# Designing a minibinder for a PrcB-like protein

The target was the protease stability complex PrcB-like protein from Nonlabens.

Target sequence: MKKIILFLFVSIVFVSCNSDDDSTSVPITLISENSLHGNGQEGIIEQNRVITDSVTWNNLIASMDSVNMVSDQFTETIIDFNTYTVIAVFDEVRPSSAYDLEVHIFQNTSNIIVDVNNINFGENEFNIVQQPFYIVKIENSNLPIVFQ

Starting binder sequence: MSEFDKKIREGVRELLRLLEEIQNTPEDSPRYKELVRQIAEQQRKILALGVEISDELRELVEFAIKHPEKVDPLIQTAFALSRTLRRYLYDRRQ

Computed backbone of the complex, before any changes:
């Protein structure tokens, strides 16, 4: 109950007064938000990726398409990496339809923040093997991209 | 739950049941071809309820339904439609 705790309380109050105005939305272009359904044979682990070159991007597409042609429904497959960065989020392979990803992207003065939330709908009615993913592009930025 | 939300829930449950069955059905069987037809029809029924989905998803679903020879897109739209509407139902129960 020392003086250090008292300073922490003052800092917390000060932050809660005005911190919401320091973040802004990041314009995103959706490439695809769906599930892989090759029973994990695509060989893509749970991961968060920042892709800035076409070789890396084309290798990811080849892996995603290794069982089913999922890129047929991408809004874009050719990306101008001089202007854009791709953000790709993959969940783990799930044993049921109860699981999903929810991704929000915003920035503050220091970072672009990719907020990754796993949703469990609380119902496991159907044993559907699937692997949720979320892929967007954003304009290139000097801010570091941080996943949370 | 509204009667509209109940119809969405019932439609999504049937779509998910079909997705579960097709994952366990040999691709060269007559049942598999029937399941593909039923998955397309179930997506059509869901759209007919007047659900609010993005224009992009609606266009993908409409294309997939009209091109049943393209099984991969049809399965992909079934996953996307079911997850979108399950999120809608989930958010309204909070």
């Amino acid at each position: 109950m020392k003086k250090i705790i008292l300073f922490l309380f003052v800092s917390i109050v000060f932050v809660s007064c005005n911190s919401d105005d320091d973040s802004t939305s990041v314009p995103i272009t959706l490439i695809s938000e769906n599930s892989l359904h090759g029973n994990g044979q695509e060989g893509i682990i749970e991961q968060n990726r920042v892709i800035t070159d076409s070789v890396t991007w084309n290798n990811l597409i080849a892996s995603m398409d290794s069982v089913n042609m999922v890129s047929d429904q991408f809004t874009e497959t050719i990306i101008d990496f001089n202007t854009y960065t791709v953000i790709a989020v993959f969940d783990e392979v799930r044993p049921s339809s109860a699981y999903d990803l929810e991704v929000h992207i915003f920035q503050n003065t220091s970072n672009i923040i990719v907020d990754v939330n796993n949703i469990n709908f609380g119902e496991n009615e159907f044993n559907i093997v699937q692997q949720p993913f979320y892929i967007v592009k954003i304009e290139n930025s000097n801010l570091p991209i941080v996943f949370q | 739950m509204s009667e509209f939300d109940k119809k969405i829930r019932e439609g999504v449950r049937e779509l998910l049941r079909l997705l579960e069955e097709i994952q366990n059905t040999p691709e060269d069987s007559p049942r598999y071809k029937e399941l593909v037809r039923q998955i397309a029809e179930q997506q059509r029924k869901i759209l007919a309820l007047g659900v609010e989905i993005s224009d992009e998803l609606r266009e993908l679903v409409e294309f997939a339904i009209k091109h049943p020879e393209k099984v991969d897109p049809l399965i992909q739209t079934a996953f996307a439609l079911s997850r979108t509407l399950r999120r809608y139902l989930y958010d309204r129960r909070q």

All structures and outcomes described here were computed predictions, and none was measured.

## Helix 1 and the arginines of helix 4

The first design, R13K+L16I+L60Y, was predicted to bind far worse than the starting binder. In binder helix 1, Leu16 had rested against the target's Ser97, Phe126 and Ile128. Isoleucine, which branches closer to the backbone, kept the hydrophobic partners but lost Ser97. Lys13 leaned more on target Phe126, and Tyr60 in helix 3 stayed against target Gln73. Helix 4 also lost contacts, and no single edit could be blamed.

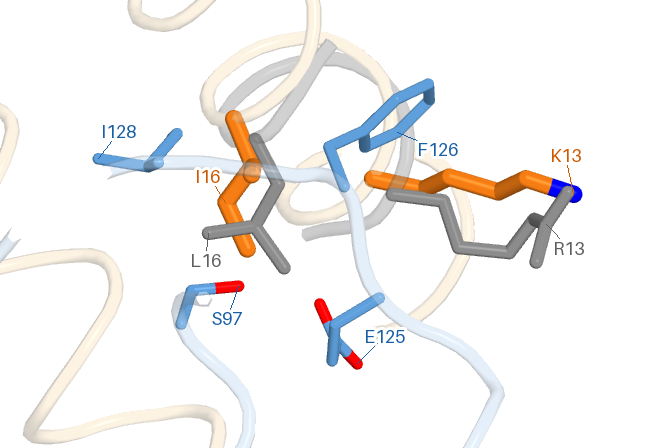
L16I and R13K near target Ser97, Glu125, Phe126 and Ile128, with old side chains in gray, new ones in orange and target residues in blue. Throughout, dashed lines are the polar contacts of just the one model drawn; only those that persist from model to model count as bonds in the text.

L16A+R17I+R87K, also made from the starting binder, gave a large predicted loss. The small Ala16 reached target Phe126 but no longer Ser97 or Ile128, while Ile17 preserved the arginine's contact with Phe126. In helix 4, Lys87 kept the salt bridge to target Asp100 and added another to Glu33. Thinner hydrophobic packing at position 16 was a plausible cause, although that edit was not tested alone.

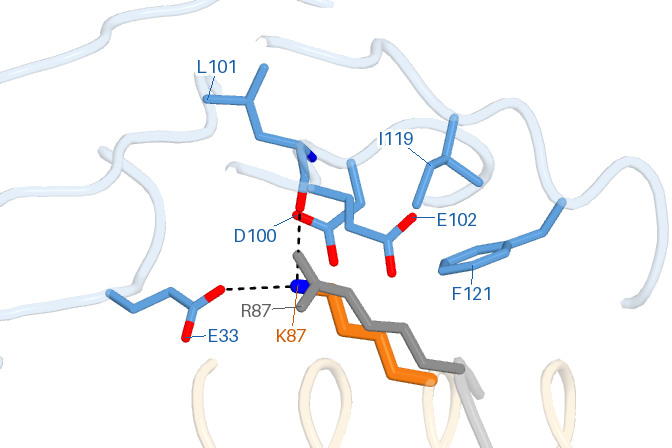
R87K among target Glu33, Asp100, Leu101 and Glu102.

E20D+R83S+R86E was predicted to impair binding severely. Shortening binder Glu20 in helix 1 removed its hydrogen bond to the backbone of target Asn127. In helix 4, Ser83 lost the arginine's salt bridge to target Asp100 and its hydrogen bond to the Asn34 backbone. Glu86 still touched target Ser97 and Phe121 but gave up the bond to the Ser97 backbone. Together, these edits reduced reach and removed positive charge beside an acidic surface, and either could have mattered.

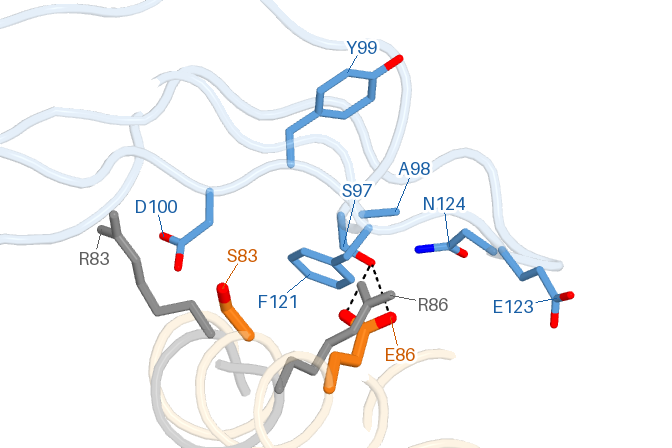
R86E and R83S beside target Ser97, Asp100 and Phe121.

## Helix 4 and its surroundings

A80G was predicted to improve binding. Binder Ala80, in the middle of helix 4, had only grazed Asn34 on a target strand, whereas Gly80 formed a backbone hydrogen bond to it. Binder Arg83 also gained contact with target Pro132. Glycine usually costs a helix some stability, but removing the methyl group probably allowed a closer approach here. This became the best design so far, and A80G was carried forward.

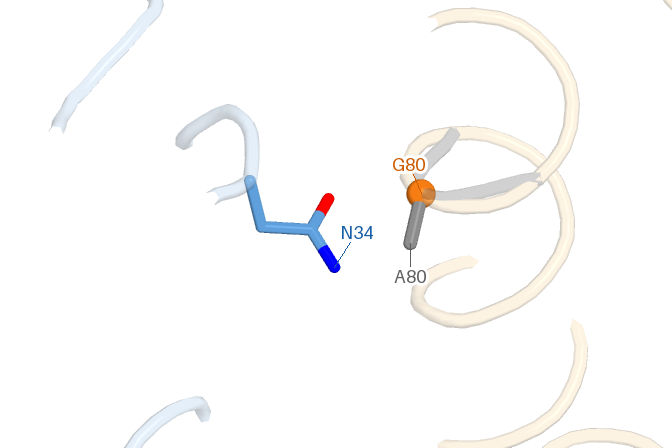
A80G next to target Asn34, with the old binder laid onto the new pose.

With T77S added, the design was predicted to bind worse. Binder Thr77 in helix 4 had brushed target Gln73, and serine made no lasting contact. The backbone hydrogen bond from binder Pro73 to that glutamine also disappeared, suggesting that threonine helped position its neighbors.

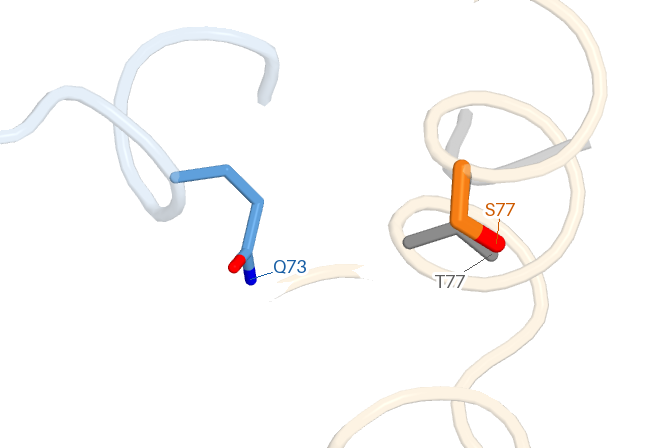
T77S beside target Gln73.

E27R left predicted binding about the same. Neither glutamate nor arginine at this binder loop position touched the target steadily, which may explain why reversing the charge mattered little. Elsewhere, binder Arg87 gained contact with target Ile119 and lost a salt bridge to Glu33. The edit was not kept.

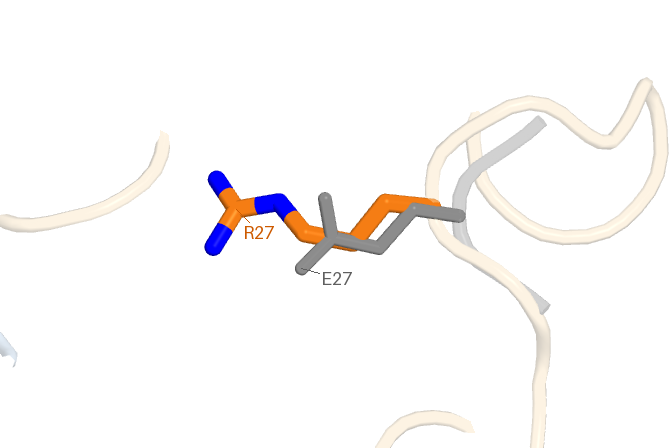
E27R in a binder loop, with no target residue near enough to draw.

Y88E brought a large predicted loss. Binder Tyr88 in helix 4 had no consistent contact with the target, yet the glutamate variant could not be placed on it with confidence. The contacts did not explain this result.

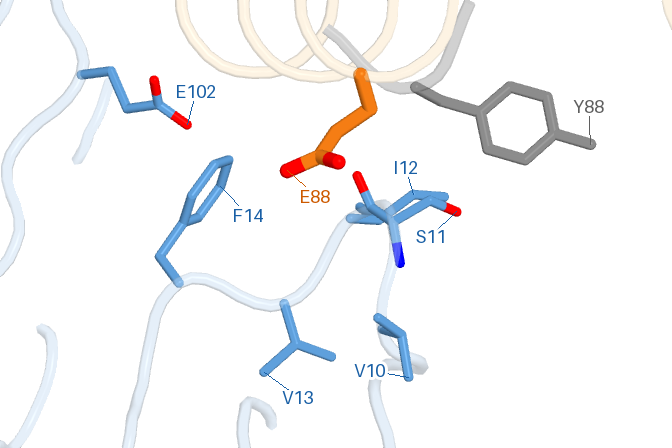
Y88E laid onto the earlier design's pose, with target Val10 through Phe14 and Glu102.

F63E+T77S+F79M was predicted to bind worse than the best design so far. In helix 4, the ring of binder Phe79 had spanned target Ser35, His37, Ile128 and Gln130, and the narrower methionine covered only Ile128 and Gln130. Position 63 in helix 3 remained out of steady contact, and Ser77 merely skimmed target Gln73. Because T77S had been unfavorable alone, the cost of losing the ring remained uncertain.

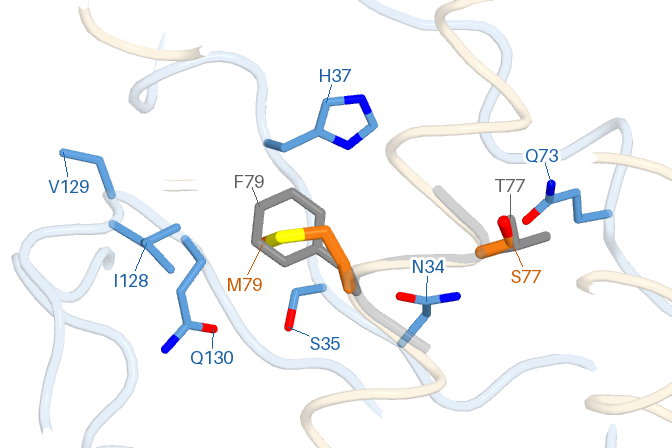
F79M and T77S near target Ser35, His37, Gln73, Ile128 and Gln130.

The single edit P73S was predicted to impair binding greatly. Binder Pro73, near the start of helix 4, had made a backbone hydrogen bond to target Gln73. With serine, no reliable bound arrangement emerged, so there were no new contacts to compare. Serine may have supported the local geometry poorly.

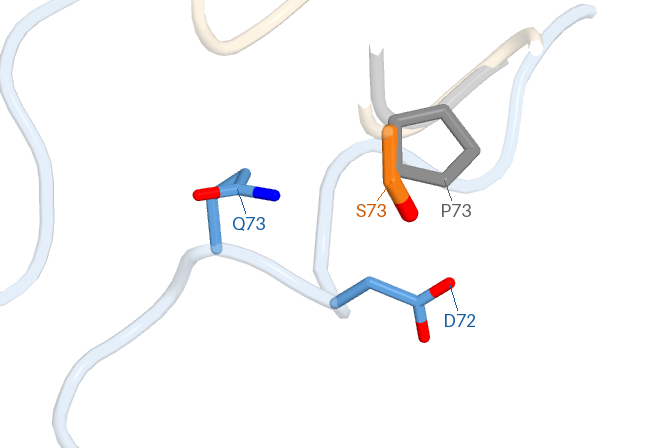
P73S beside target Asp72 and Gln73.

A large predicted loss followed E20V+E52L+Q76L. Binder Gln76 in helix 4 had hydrogen bonded to target Asn34 and the Ser35 backbone. Leucine, lacking an amide, lost those side-chain bonds along with contact to His37 and Val70. Val20 likewise could not bond to the backbone of target Asn127, while loop residue 52 had no steady contact in either form. The binder shifted, and its Leu16 and Gln23 came away from target Ile128. The lost polar bonds had probably helped keep the helices aligned.

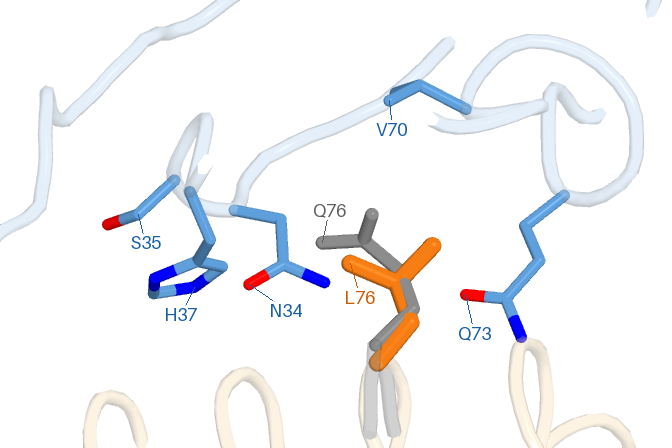
Q76L among target Asn34, Ser35, His37, Val70 and Gln73.

R86A was predicted to bind far worse. Binder Arg86 in helix 4 had lain against target Ser97 and Phe121 and hydrogen bonded to the Ser97 backbone. The alanine variant had no dependable placement on the target. A methyl group apparently could not stand in for arginine, though this design did not separate the value of its bulk from that of its polar tip.

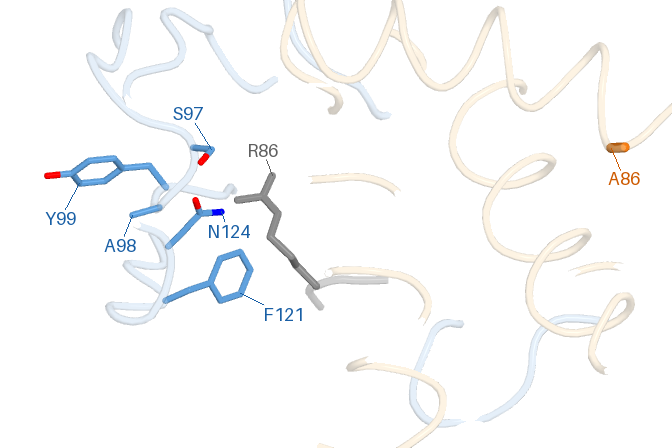
R86A laid onto the earlier design's pose, near target Ser97, Ala98 and Phe121.

## The edge around target Gln73

E56H+L60K+P73N produced a predicted gain. In binder helix 3, Glu56 and Leu60 had simply rested against target Thr75 and Gln73, respectively. Their replacements kept those contacts and added hydrogen bonds to the target backbone, His56 at Gln73 and Lys60 at Asp72. In helix 4, Asn73 bonded to target Gln73 through its side chain, where proline had used its backbone.

Backbone carbonyls at the end of a helix often lack partners, so this part of the target plausibly suited hydrogen bond donors. No edit could be credited alone, but proline was evidently not essential at binder position 73 in this setting, despite the result with serine. All three edits joined A80G in the best design so far.

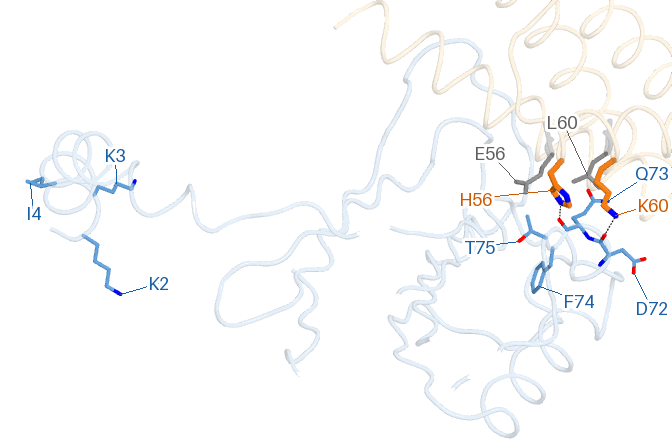
E56H and L60K near target Asp72, Gln73, Phe74 and Thr75.

## The acidic strands and the loop bearing Phe121 and Phe126

D72E+R83H+R86Y, all in helix 4, was predicted to impair binding. Binder Arg83 had formed salt bridges with target Glu33 and Asp100 and bonded to the backbones of Asn34 and Phe133. The shorter, mostly neutral histidine instead made hydrogen bonds to Ser35 and Asp100. Tyr86 stayed against target Phe121 but lost the bond to Ser97, and binder Glu72 traded contact with target Asn68 for a bond to the Met69 backbone. The missing salt bridges were a likely contributor, though their effect was not isolated.

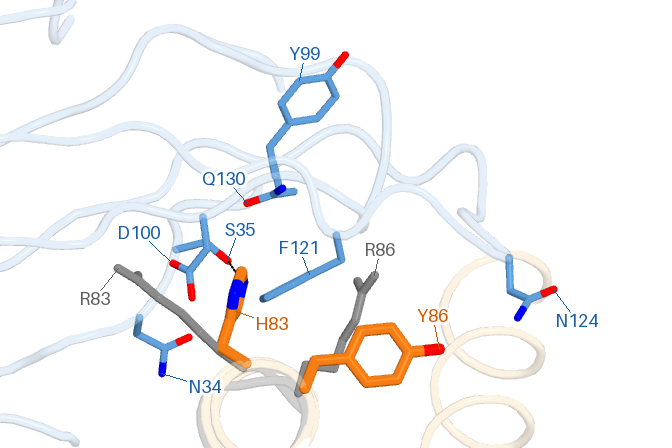
R83H and R86Y near target Asn34, Ser35, Asp100 and Phe121.

Predicted binding was essentially unchanged by R86M. Methionine gave up the hydrogen bond to target Ser97 but still lay against Phe121, and binder Arg93 gained a bond to the Phe121 backbone. Set beside the alanine result, this suggested that a long, flexible side chain mattered more at position 86 than positive charge. Glutamate and tyrosine had also reached Phe121, but both came in designs lacking Arg83. The best design so far retained Arg86.

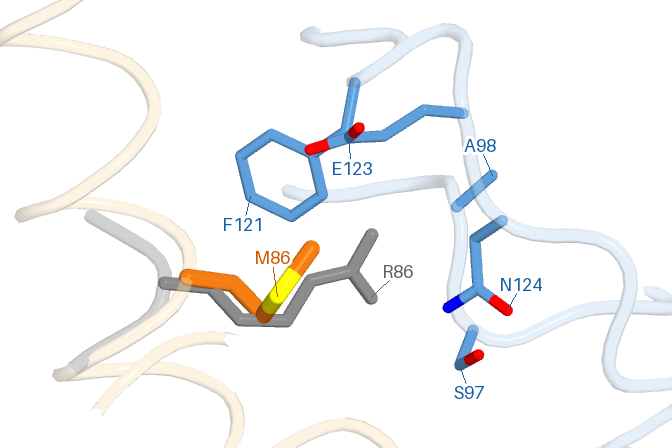
R86M near target Ser97, Phe121 and Glu123.

R86I was predicted to bind much worse. Isoleucine touched target Ser97 and Phe126 but missed Phe121, and the binder moved. New salt bridges formed elsewhere, while in helix 1 Arg17 and Glu20 lost target Phe126 and Leu19 lost Ile128. Hydrophobicity alone therefore seemed insufficient at position 86, where a short, branched side chain probably could not follow the path taken by arginine or methionine.

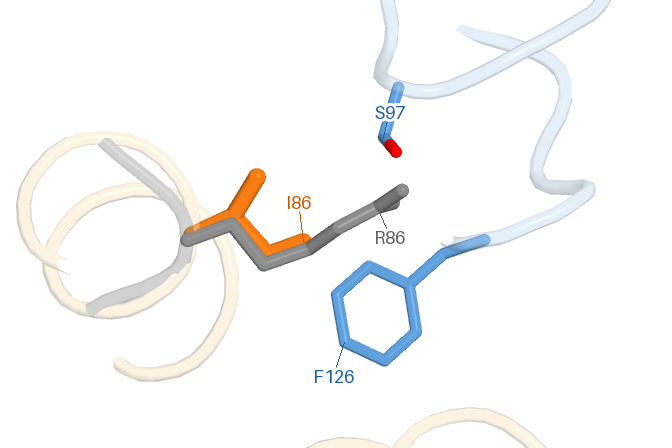
R86I with target Ser97 and Phe126, the old binder laid onto the new pose.

R17I made no appreciable difference to predicted binding and was not carried forward. Both side chains at this helix 1 position lay against target Phe126, so nonpolar contact apparently sufficed. This also hinted that the earlier predicted loss with L16A+R17I+R87K owed more to the other edits.

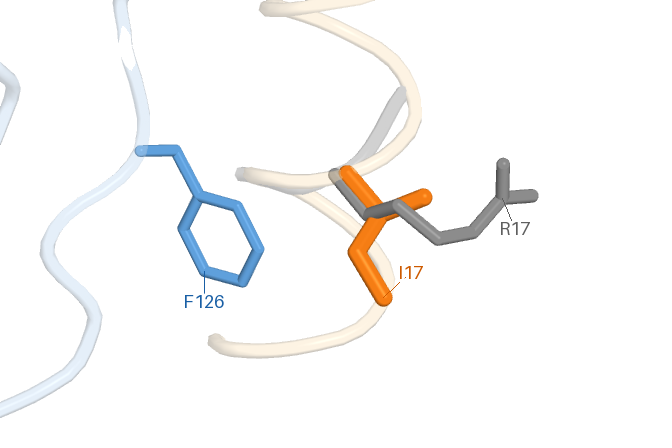
R17I beside target Phe126.

The R87W design was predicted to bind about as well as the best design so far. Binder Arg87 had made a salt bridge to target Asp100 and a hydrogen bond to the Leu101 backbone. Tryptophan hydrogen bonded to Asp100 and spread across Glu102, Ile119 and Phe121. A close approach between the like charges of binder Asp91 and target Glu102 also vanished. Broader packing and less repulsion may have offset the lost interactions, and Arg87 stayed.

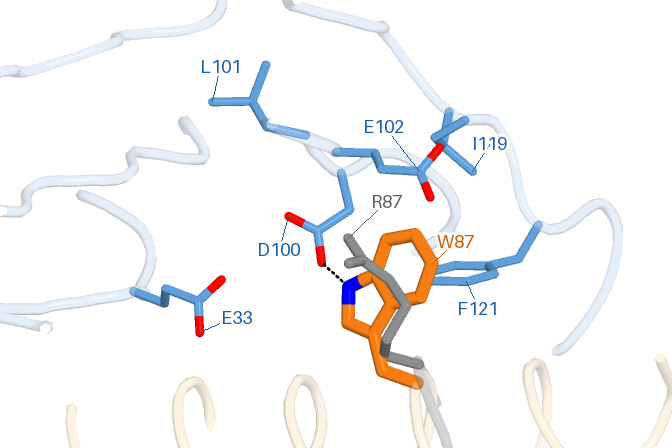
R87W among target Asp100, Glu102, Ile119 and Phe121.

## The polar site at target Asn34 and His37

R13Q+H56Y+Q76R led to a large predicted loss. Binder Arg76 gained a salt bridge to target Asp72 but forfeited glutamine's side-chain hydrogen bonds to Asn34, His37 and the Ser35 backbone. Tyr56 kept histidine's contacts and added a bond to the backbone of target Phe74. In helix 1, Gln13 scarcely reached target Phe126, and Leu16 and Leu19 lost Ile128. As with Q76L, the result suggested that glutamine's amide fitted this site especially well, although both replacements came with other edits.

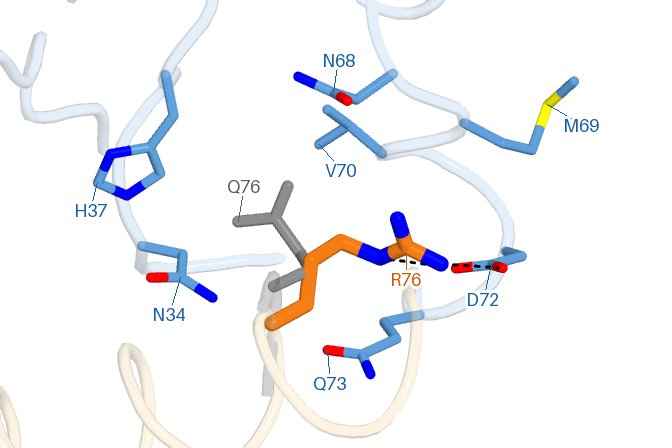
Q76R near target Asn34, His37, Val70, Asp72 and Gln73.

## The whole interface

The best design overall was A80G+E56H+L60K+P73N. It was predicted to bind far better than the starting binder, and its interface was modelled with confidence.

Final binder sequence: MSEFDKKIREGVRELLRLLEEIQNTPEDSPRYKELVRQIAEQQRKILALGVEISDHLREKVEFAIKHPEKVDNLIQTAFGLSRTLRRYLYDRRQ

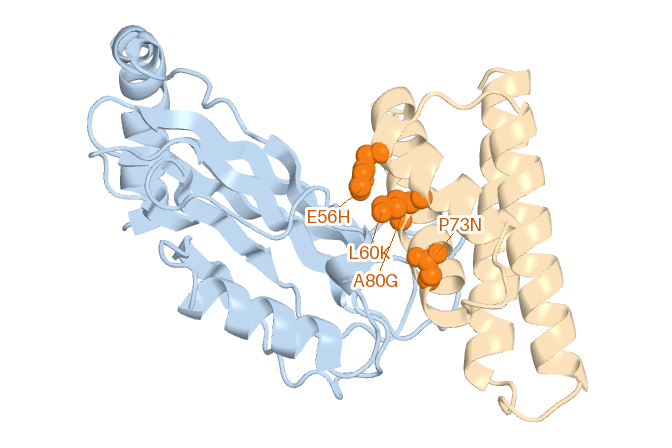
The final complex, with the target in pale blue, the binder in pale orange and side chains that differ from the start as orange spheres.

The predictions favored a binder whose helix 4 lay close along the target's strands. Gln76 supplied an amide for target Asn34, Ser35 and His37, Phe79 offered a broad ring, and Gly80 left room beside target Asn34. The long, positive Arg83 paired with target Glu33 and Asp100. Position 86 did best with arginine or methionine reaching target Phe121, while position 87 accepted arginine or tryptophan, both able to bond to target Asp100.

On either side of that helix, the favored design covered target Phe126 and Ile128 with Leu16, supported by Leu19, and used Glu20 and Gln23 to bond to the neighboring target backbone. It also placed the polar His56, Lys60 and Asn73 around target Asp72 and Gln73. Many of these preferences were inferred from combined edits or contacts alone, and the most direct evidence came from binder positions 80 and 86.

The predictions argued against alanine or isoleucine at binder position 86, serine at 73 or 77, and glutamate at 88. Less directly, they disfavored replacing Leu16, Glu20, Gln76 or Arg83, even when the replacement made a new contact of its own.